# Reworking a Minibinder on the Transketolase C-Terminal Domain

Target, C-terminal domain of bacterial transketolase: MLRDGSDVTIIANGTLTHRAMKAAEILAADGIEARVLNMASVRPIDEEAIIAAAKETGAIVTCEEHTIFGGLGSAVAEVVTENAPVLMKRLGVPGIFPPTGSANFLLDEFGMSPEGIAMTATGLIKRKS

Starting minibinder, 63 residues: SFNIERLFYKYLRRLLEYAIKDPDKERAKEFVLEMIEEILEDFDDPELLKRAREIVDEFFKQQ

Computed backbone of the complex, before any changes:
């Protein structure tokens, strides 16, 4: 656990962990305390940490550098739906075919800016209330 | 009160600054429009979405 919080949980891996921490700082400036988890492994995934986060914060955002199909978000959703159902949003590479070349990488990166993660988390907090 | 509009405009500005790097401007505009619709989905603020679309349209006219 990189940061404790009770209002929402952000789960990230890879380089998105740094962006998730920056998003938590944005949220804290407005009185929202986000939990941040780094999930270094998807197989096996830390089910106990996910269940605790779901029960203790009531909303989960996942962030991954890949398509959301068959990745971190899917693995977390499987744990949550079977053990502690809460509102969840998965952030990742969009489902549309991205542009070729370097533009593809840049557009994927900005789908998950610290501001984008913070807005997503705020939206979930609004819905769970 | 959390100032979601200020945060959104920061998000939009960064998104646009990177989107202009795509040589296919029509594809870049379409991607930006999809992203702002998704990010604002939970806020039910049609006026902000309308203003955001106008900003995107004007931005891509100048490119």
């Amino acid at each position: 656990m990189l940061r404790d919080g009770s209002d929402v949980t952000i789960i990230a891996n890879g380089t998105l962990t740094h962006r998730a921490m920056k998003a938590a700082e944005i949220l804290a400036a407005d009185g929202i305390e986000a939990r941040v988890l780094n999930m270094a492994s998807v197989r096996p995934i830390d089910e106990e940490a996910i269940i605790a986060a779901a029960k203790e914060t009531g909303a989960i955002v996942t962030c991954e550098e890949h398509t959301i199909f068959g990745g971190l978000g899917s693995a977390v959703a499987e744990v949550v739906t079977e053990n502690a159902p809460v509102l969840m949003k998965r952030l990742g590479v969009p489902g549309i075919f991205p542009p070729t070349g370097s533009a593809n990488f840049l557009l994927d990166e900005f789908g998950m800016s610290p501001e984008g993660i913070a807005m997503t988390a705020t939206g979930l907090i609004k819905r769970k209330s | 009160s959390f100032n979601i509009e200020r945060l959104f405009y920061k998000y939009l500005r960064r998104l646009l600054e990177y989107a202009i790097k795509d040589p296919d401007k029509e594809r870049a505009k379409e991607f930006v429009l999809e992203m702002i619709e998704e990010i604002l989905e939970d806020f039910d603020d049609p006026e902000l979405l309308k203003r955001a679309r106008e900003i995107v349209d004007e931005f891509f006219k100048q490119q």

## The site and the starting interface

Transketolase is a thiamine-dependent enzyme that moves two-carbon units between sugars. The binder sits mainly against helical parts of this domain. All structures here are computer models, and every verdict on binding is computed from them, not measured at the bench; whether any of these designs really binds is unknown.

In the starting model, binder helix 1 supplies much of the contact. F2 and I4 meet target T122, L7 lies among target I26, E115, A118 and M119, and F8 also touches M119. Farther along, Y11 rests on target E115 and G116, R14 forms a salt bridge with E115, and Y18 reaches target L106 and F110. The loop residue D22 lies near target P99 and A103.

Binder helix 2 adds F31 against target L107, I39 against G116 and M119, and F43 against M119, T122 and G123. Its D42 forms salt bridges with target K89 and R127.

Each mutant below is compared with the reference, the best design so far. At first, that is the starting design.

## L15E/A19S

Q: L15 and A19 lie on binder helix 1. L15 only grazes target F110, and A19 has no lasting target contact. What happens when they become E and S?

A: Predicted binding is essentially unchanged, so the reference stays as it is. E15 makes only slight contact with target G111 and S113, and S19 still has no steady partner. Probably little changes because neither original side chain contributes much direct contact.

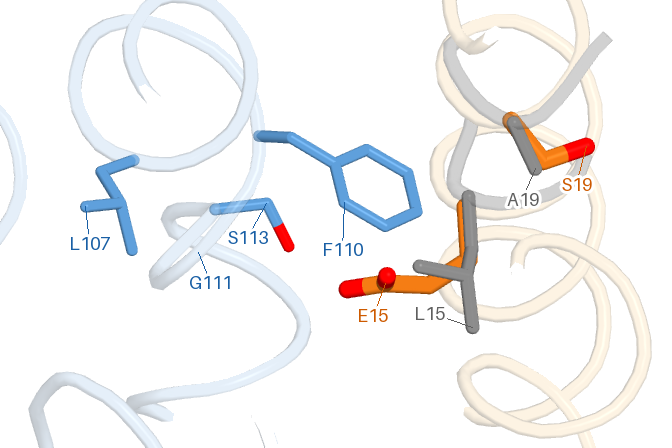
Close-up of L15E/A19S, with the old side chains gray, the new ones orange and target residues L107, F110, G111 and S113 blue. These views use one predicted model apiece and draw its polar contacts as dashes; the discussion ignores those that don't recur across predictions.

## D22F

Q: D22, in the loop between the binder's helices, packs against target P99 and A103. Does an aromatic replacement, F, change the outcome?

A: There is no clear change in predicted binding, and D22 remains in the reference. F22 leaves P99 and A103 and packs on target L106 instead. The new nonpolar contact may simply offset the ones lost.

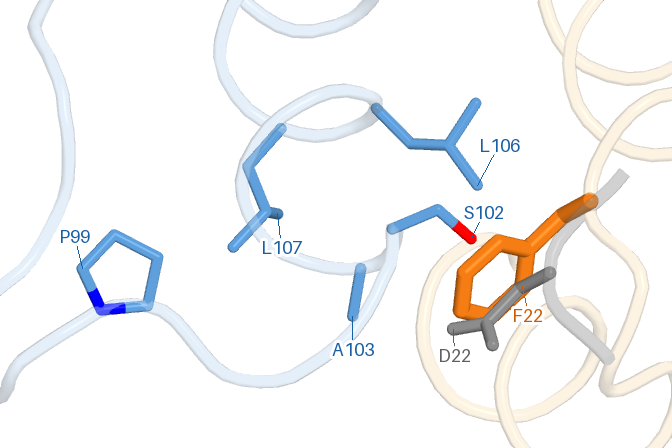
Close-up of D22F near target residues P99, S102, A103, L106 and L107.

## Y18N

Q: Near the end of binder helix 1, Y18 packs on target L106 and F110. What does the smaller, polar N do here?

A: Predicted binding is stronger, and Y18N enters the reference. N18 keeps the contact with target F110 but gives up L106. The contact list alone does not explain a gain; one inference is that a compact polar side chain suits this spot better than a bulky aromatic one.

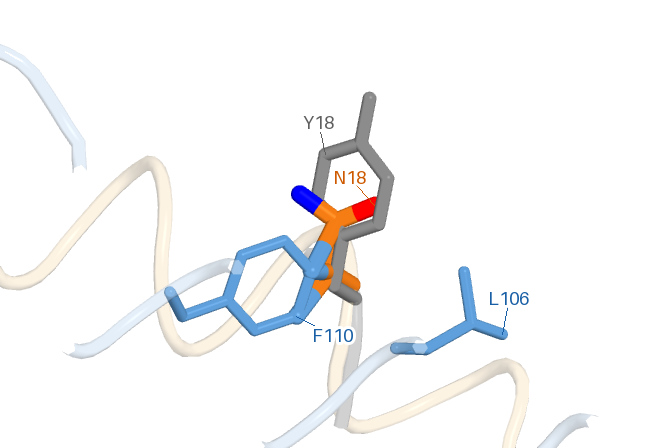
Close-up of Y18N beside target residues L106 and F110.

## Y11N

Q: Y11 sits midway along binder helix 1, against target E115 and G116. Can N take its place?

A: Predicted binding is much weaker, and Y11 is retained. The model no longer places residue 11 reliably against the target. N is smaller and lacks the aromatic ring, so it probably cannot replace the packing surface that Y11 provides.

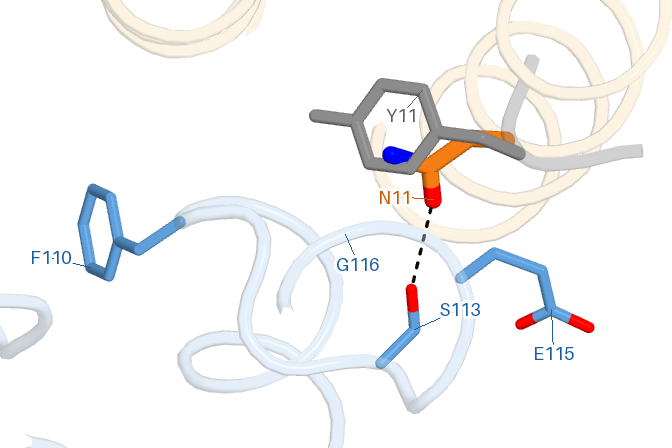
Close-up of Y11N with target residues F110, S113, E115 and G116.

## F8R/Y11H

Q: This mutant changes two helix 1 residues: F8, which packs on target M119, and Y11, which packs on E115 and G116. How does it fare with R and H in their places?

A: It fares badly: predicted binding is much weaker, and the reference is kept. Neither new side chain settles into a dependable position. Putting a charged R where F8 met nonpolar M119 is a plausible problem, but the two replacements were made together, so their shares of the loss cannot be separated.

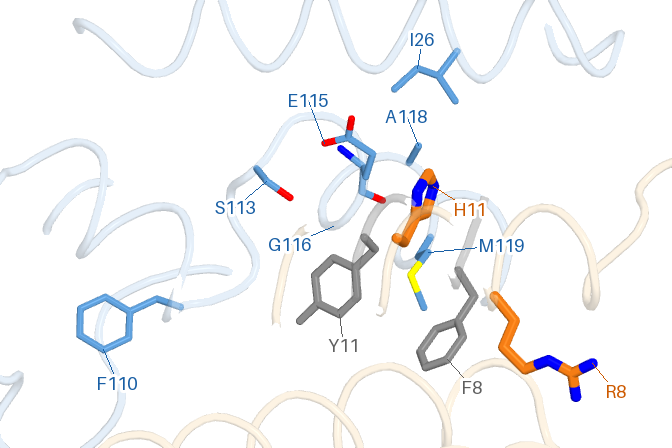
Close-up of F8R/Y11H with target residues I26, F110, S113, E115, G116, A118 and M119.

## L7I

Q: L7, on binder helix 1, packs among target I26, E115, A118 and M119. Is I, an equally greasy side chain of the same size, an adequate replacement?

A: Not in this model; predicted binding is weaker, and L7 stays. I7 keeps I26 and M119 and gains D30, but loses E115 and A118. Since hydrophobicity and size are so similar, the difference probably lies in side-chain shape.

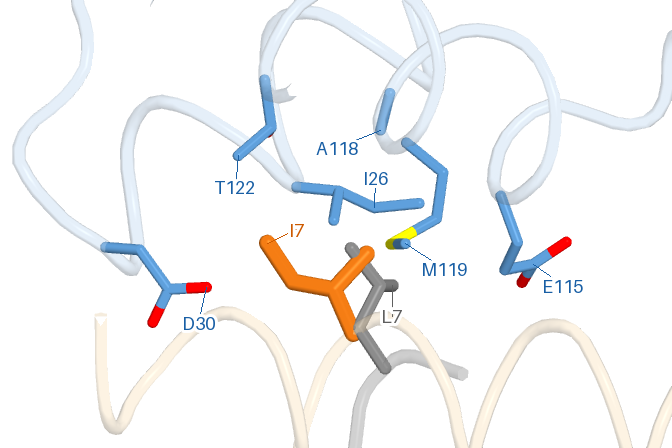
Close-up of L7I among target residues I26, D30, E115, A118, M119 and T122.

## N3F

Q: N3, near the start of binder helix 1, only brushes target D30. What if it becomes the large, aromatic F?

A: The replacement makes predicted binding stronger, and N3F joins Y18N in the reference. F3 now packs on target I26 as well as D30. The added nonpolar contact with I26 is a likely reason for the gain.

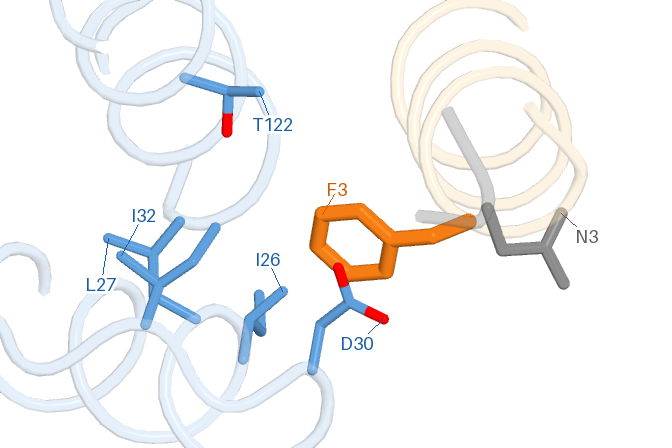
Close-up of N3F with target residues I26, L27, D30, I32 and T122.

## K21Q/M35Q

Q: K21 lies toward the end of binder helix 1 and just touches target F105; M35, on helix 2, packs on F110. What is the effect of changing both to Q?

A: Stronger predicted binding results, and both replacements enter the reference. Yet direct contact shrinks: Q21 has no steady partner, and Q35 only skims target G111. The contacts therefore do not explain the gain, nor can it be assigned to either replacement alone.

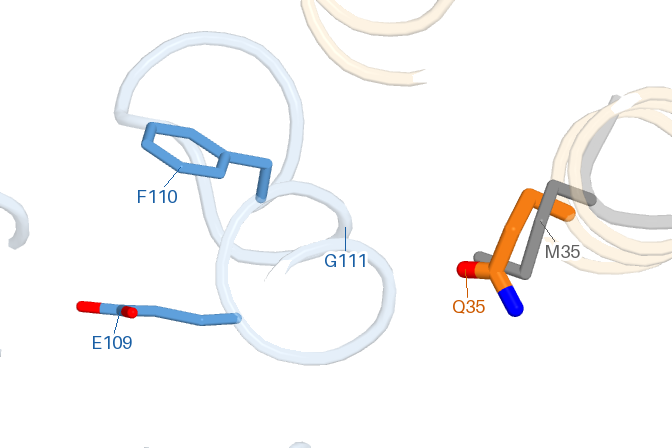
Close-up of M35Q near target residues E109, F110 and G111.

## L7Y

Q: Back at L7, still packed on target I26, E115, A118 and M119, would an aromatic ring with a hydroxyl group serve better?

A: With Y7, predicted binding is much weaker, so L7 is kept. The model gives the new side chain no reliable placement, and L7's contacts are not replaced. Y is considerably larger than L, so lack of room is a reasonable inference.

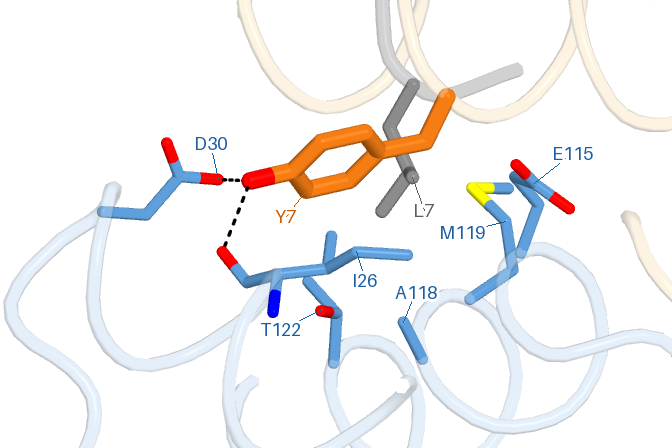
Close-up of L7Y with target residues I26, D30, E115, A118, M119 and T122.

## L7W

Q: W is larger still, but less polar than Y. Can it use the same surroundings of target I26, E115, A118 and M119?

A: The W7 mutant also shows much weaker predicted binding, and the reference does not change. Again, the side chain has no dependable position at the interface. Its bulk probably fits poorly where L7 packs.

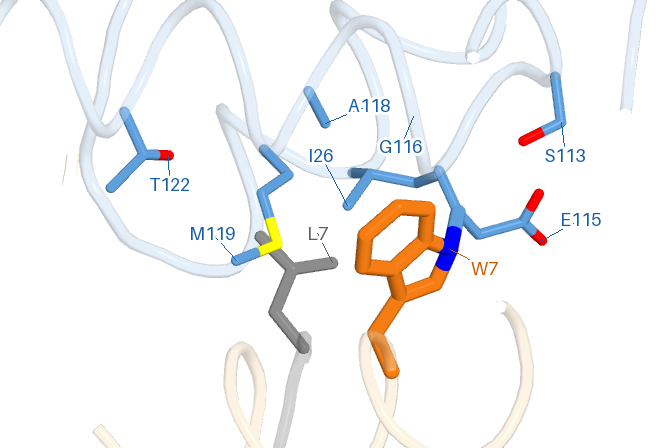
Close-up of L7W with target residues I26, S113, E115, G116, A118, M119 and T122.

## L15P

Q: L15 makes only light contact with target F110 and G111, and it lies within binder helix 1. What happens if it becomes P?

A: Predicted binding becomes much weaker, and L15 remains. P15 lightly touches target D108 and E109, while the neighboring R14 loses its salt bridge with E115. P is a poor fit inside a helix, so disturbance of helix 1 is a likely cause.

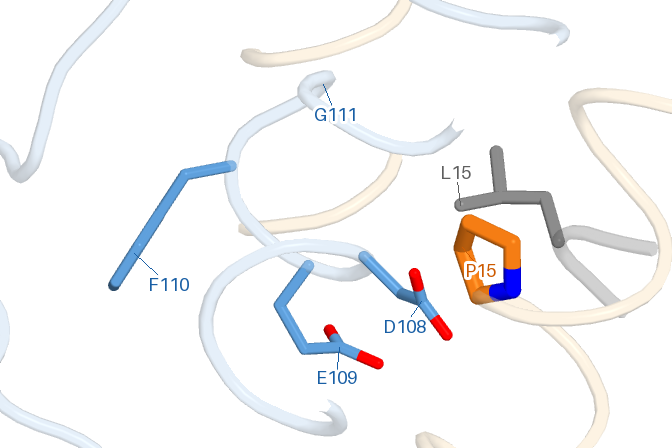
Close-up of L15P with target residues D108, E109, F110 and G111.

## F43L

Q: On binder helix 2, F43 packs against target M119, T122 and G123. Can the smaller, nonaromatic L do the same work?

A: It cannot in the model: predicted binding is much weaker, and F43 stays. The packing contacts disappear, leaving a hydrogen bond from the backbone of residue 43 to target K126. L is still hydrophobic, so the loss suggests that the aromatic ring's larger surface matters here.

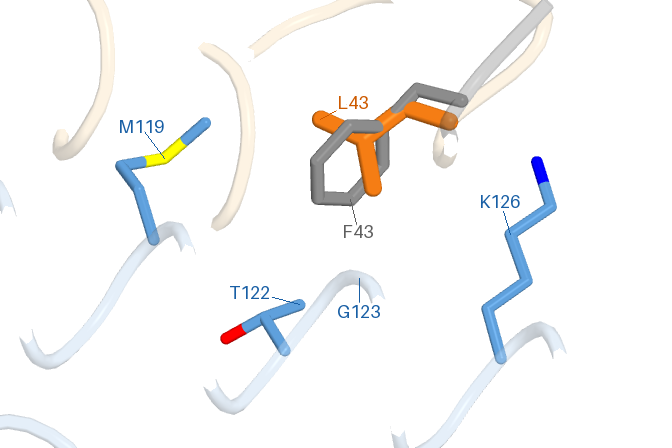
Close-up of F43L with target residues M119, T122, G123 and K126.

## L7D

Q: The remaining L7 replacement is D, short and negatively charged. How does it behave beside target I26, E115, A118 and M119?

A: Much weaker predicted binding follows, and L7 is retained. D7 has no trustworthy placement against the target. A negative charge is probably unfavorable among nonpolar residues and close to the like-charged E115.

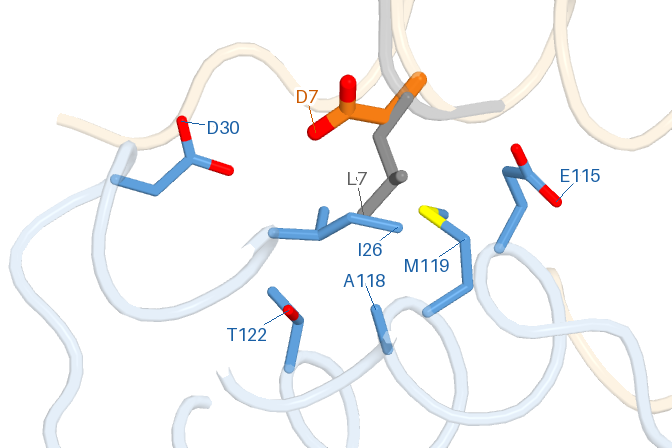
Close-up of L7D with target residues I26, D30, E115, A118, M119 and T122.

## F3N/F31E

Q: In the reference, F3 on helix 1 packs on target D30, while F31 on helix 2 packs on L107 and D108. What if these become N and E?

A: The double mutant has much weaker predicted binding, so both F residues stay. N3 loses steady contact, and E31 comes close to target E109, which carries the same charge. Lost aromatic packing and charge repulsion may both contribute, but this mutant cannot apportion the damage.

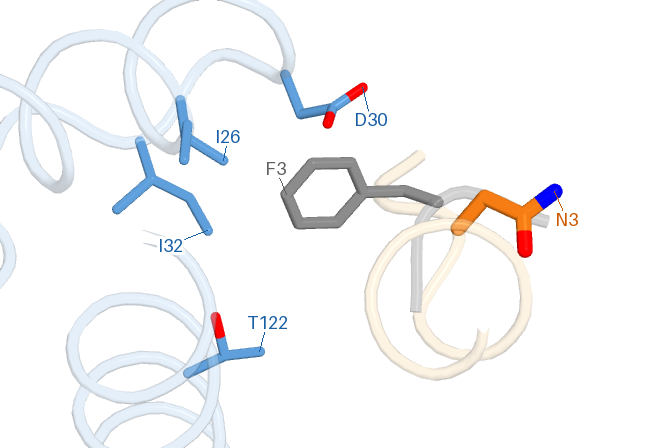
Close-up of F3N with target residues I26, D30, I32 and T122.

## N18Y

Q: N18 now packs on target F110. Does restoring the original Y help in the updated reference?

A: Predicted binding is weaker, and N18 is kept. Y18 packs on target F105 and E109 instead of F110, so having more partners does not bring an advantage. The result agrees with the earlier Y18N comparison: the smaller polar residue again appears to suit this position better.

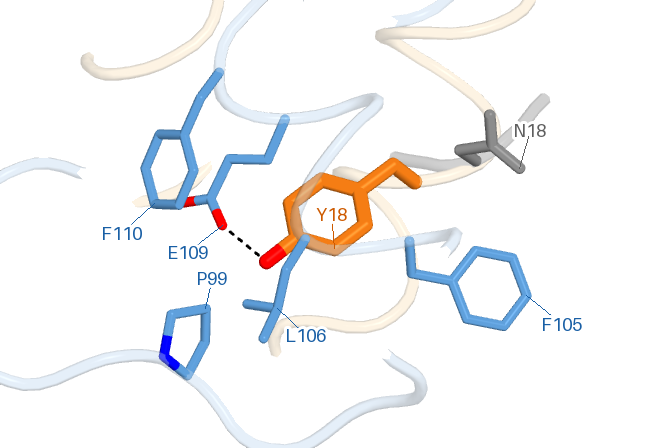
Close-up of N18Y with target residues P99, F105, L106, E109 and F110.

## L40R

Q: L40, on binder helix 2, makes only slight contact with target M119. Can it become the long, positively charged R?

A: Predicted binding is much weaker, and L40 remains. R40 has no reliable placement. Exchanging a nonpolar side chain for a charged one may be unfavorable here, but the slight original contact does not explain so large a loss.

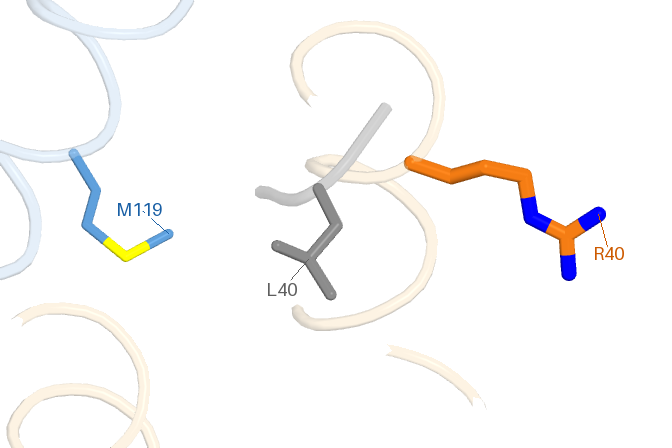
Close-up of L40R with target residue M119.

## The final design

The best design overall carries N3F, Y18N, K21Q and M35Q. Its predicted binding is far stronger than that of the starting design, and its interface is modeled with confidence.

Final minibinder: SFFIERLFYKYLRRLLENAIQDPDKERAKEFVLEQIEEILEDFDDPELLKRAREIVDEFFKQQ

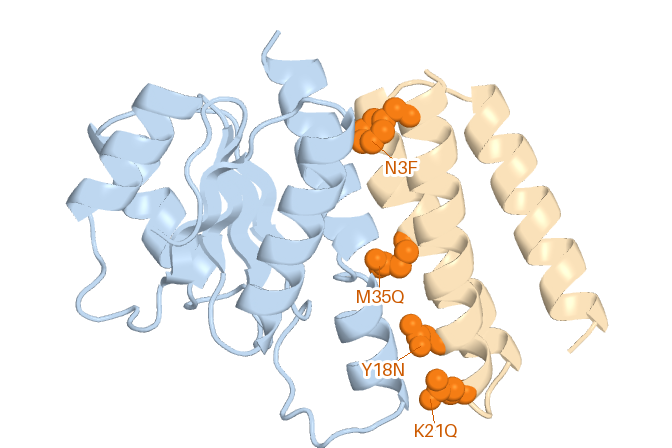
The whole final complex, with the target pale blue, the binder pale orange and the side chains that differ from the start shown as orange spheres.

## What this target wants from a binder

The predictions favor a nonpolar core facing target I26, A118 and M119. At binder position 7, they favor L specifically: I is weaker, while Y, W and D are much weaker. At position 43, they favor F over L against M119, T122 and G123.

Position 11 favors Y beside target E115 and G116; N is a poor substitute, and H also fails, though only alongside F8R. At position 3, F is better than N near I26 and D30. The loss in F3N/F31E is consistent with that, but does not show how much F31 matters by itself.

Toward target F110, a smaller polar residue is favored at position 18, where N beats Y in both comparisons. Q at positions 21 and 35 is favored only as a pair. Position 22 appears tolerant of D or F, and position 15 accepts E when paired with A19S, but not P.

In the final model, R14 pairs with target E115, and D42 with K89 and R127. These opposite charges look worth keeping, although neither residue was tested directly. The predictions advise against oversized or charged side chains at position 7, P within helix 1 at position 15, and R at position 40. Negative charge near target E109 also deserves caution, though the evidence comes from a double mutant.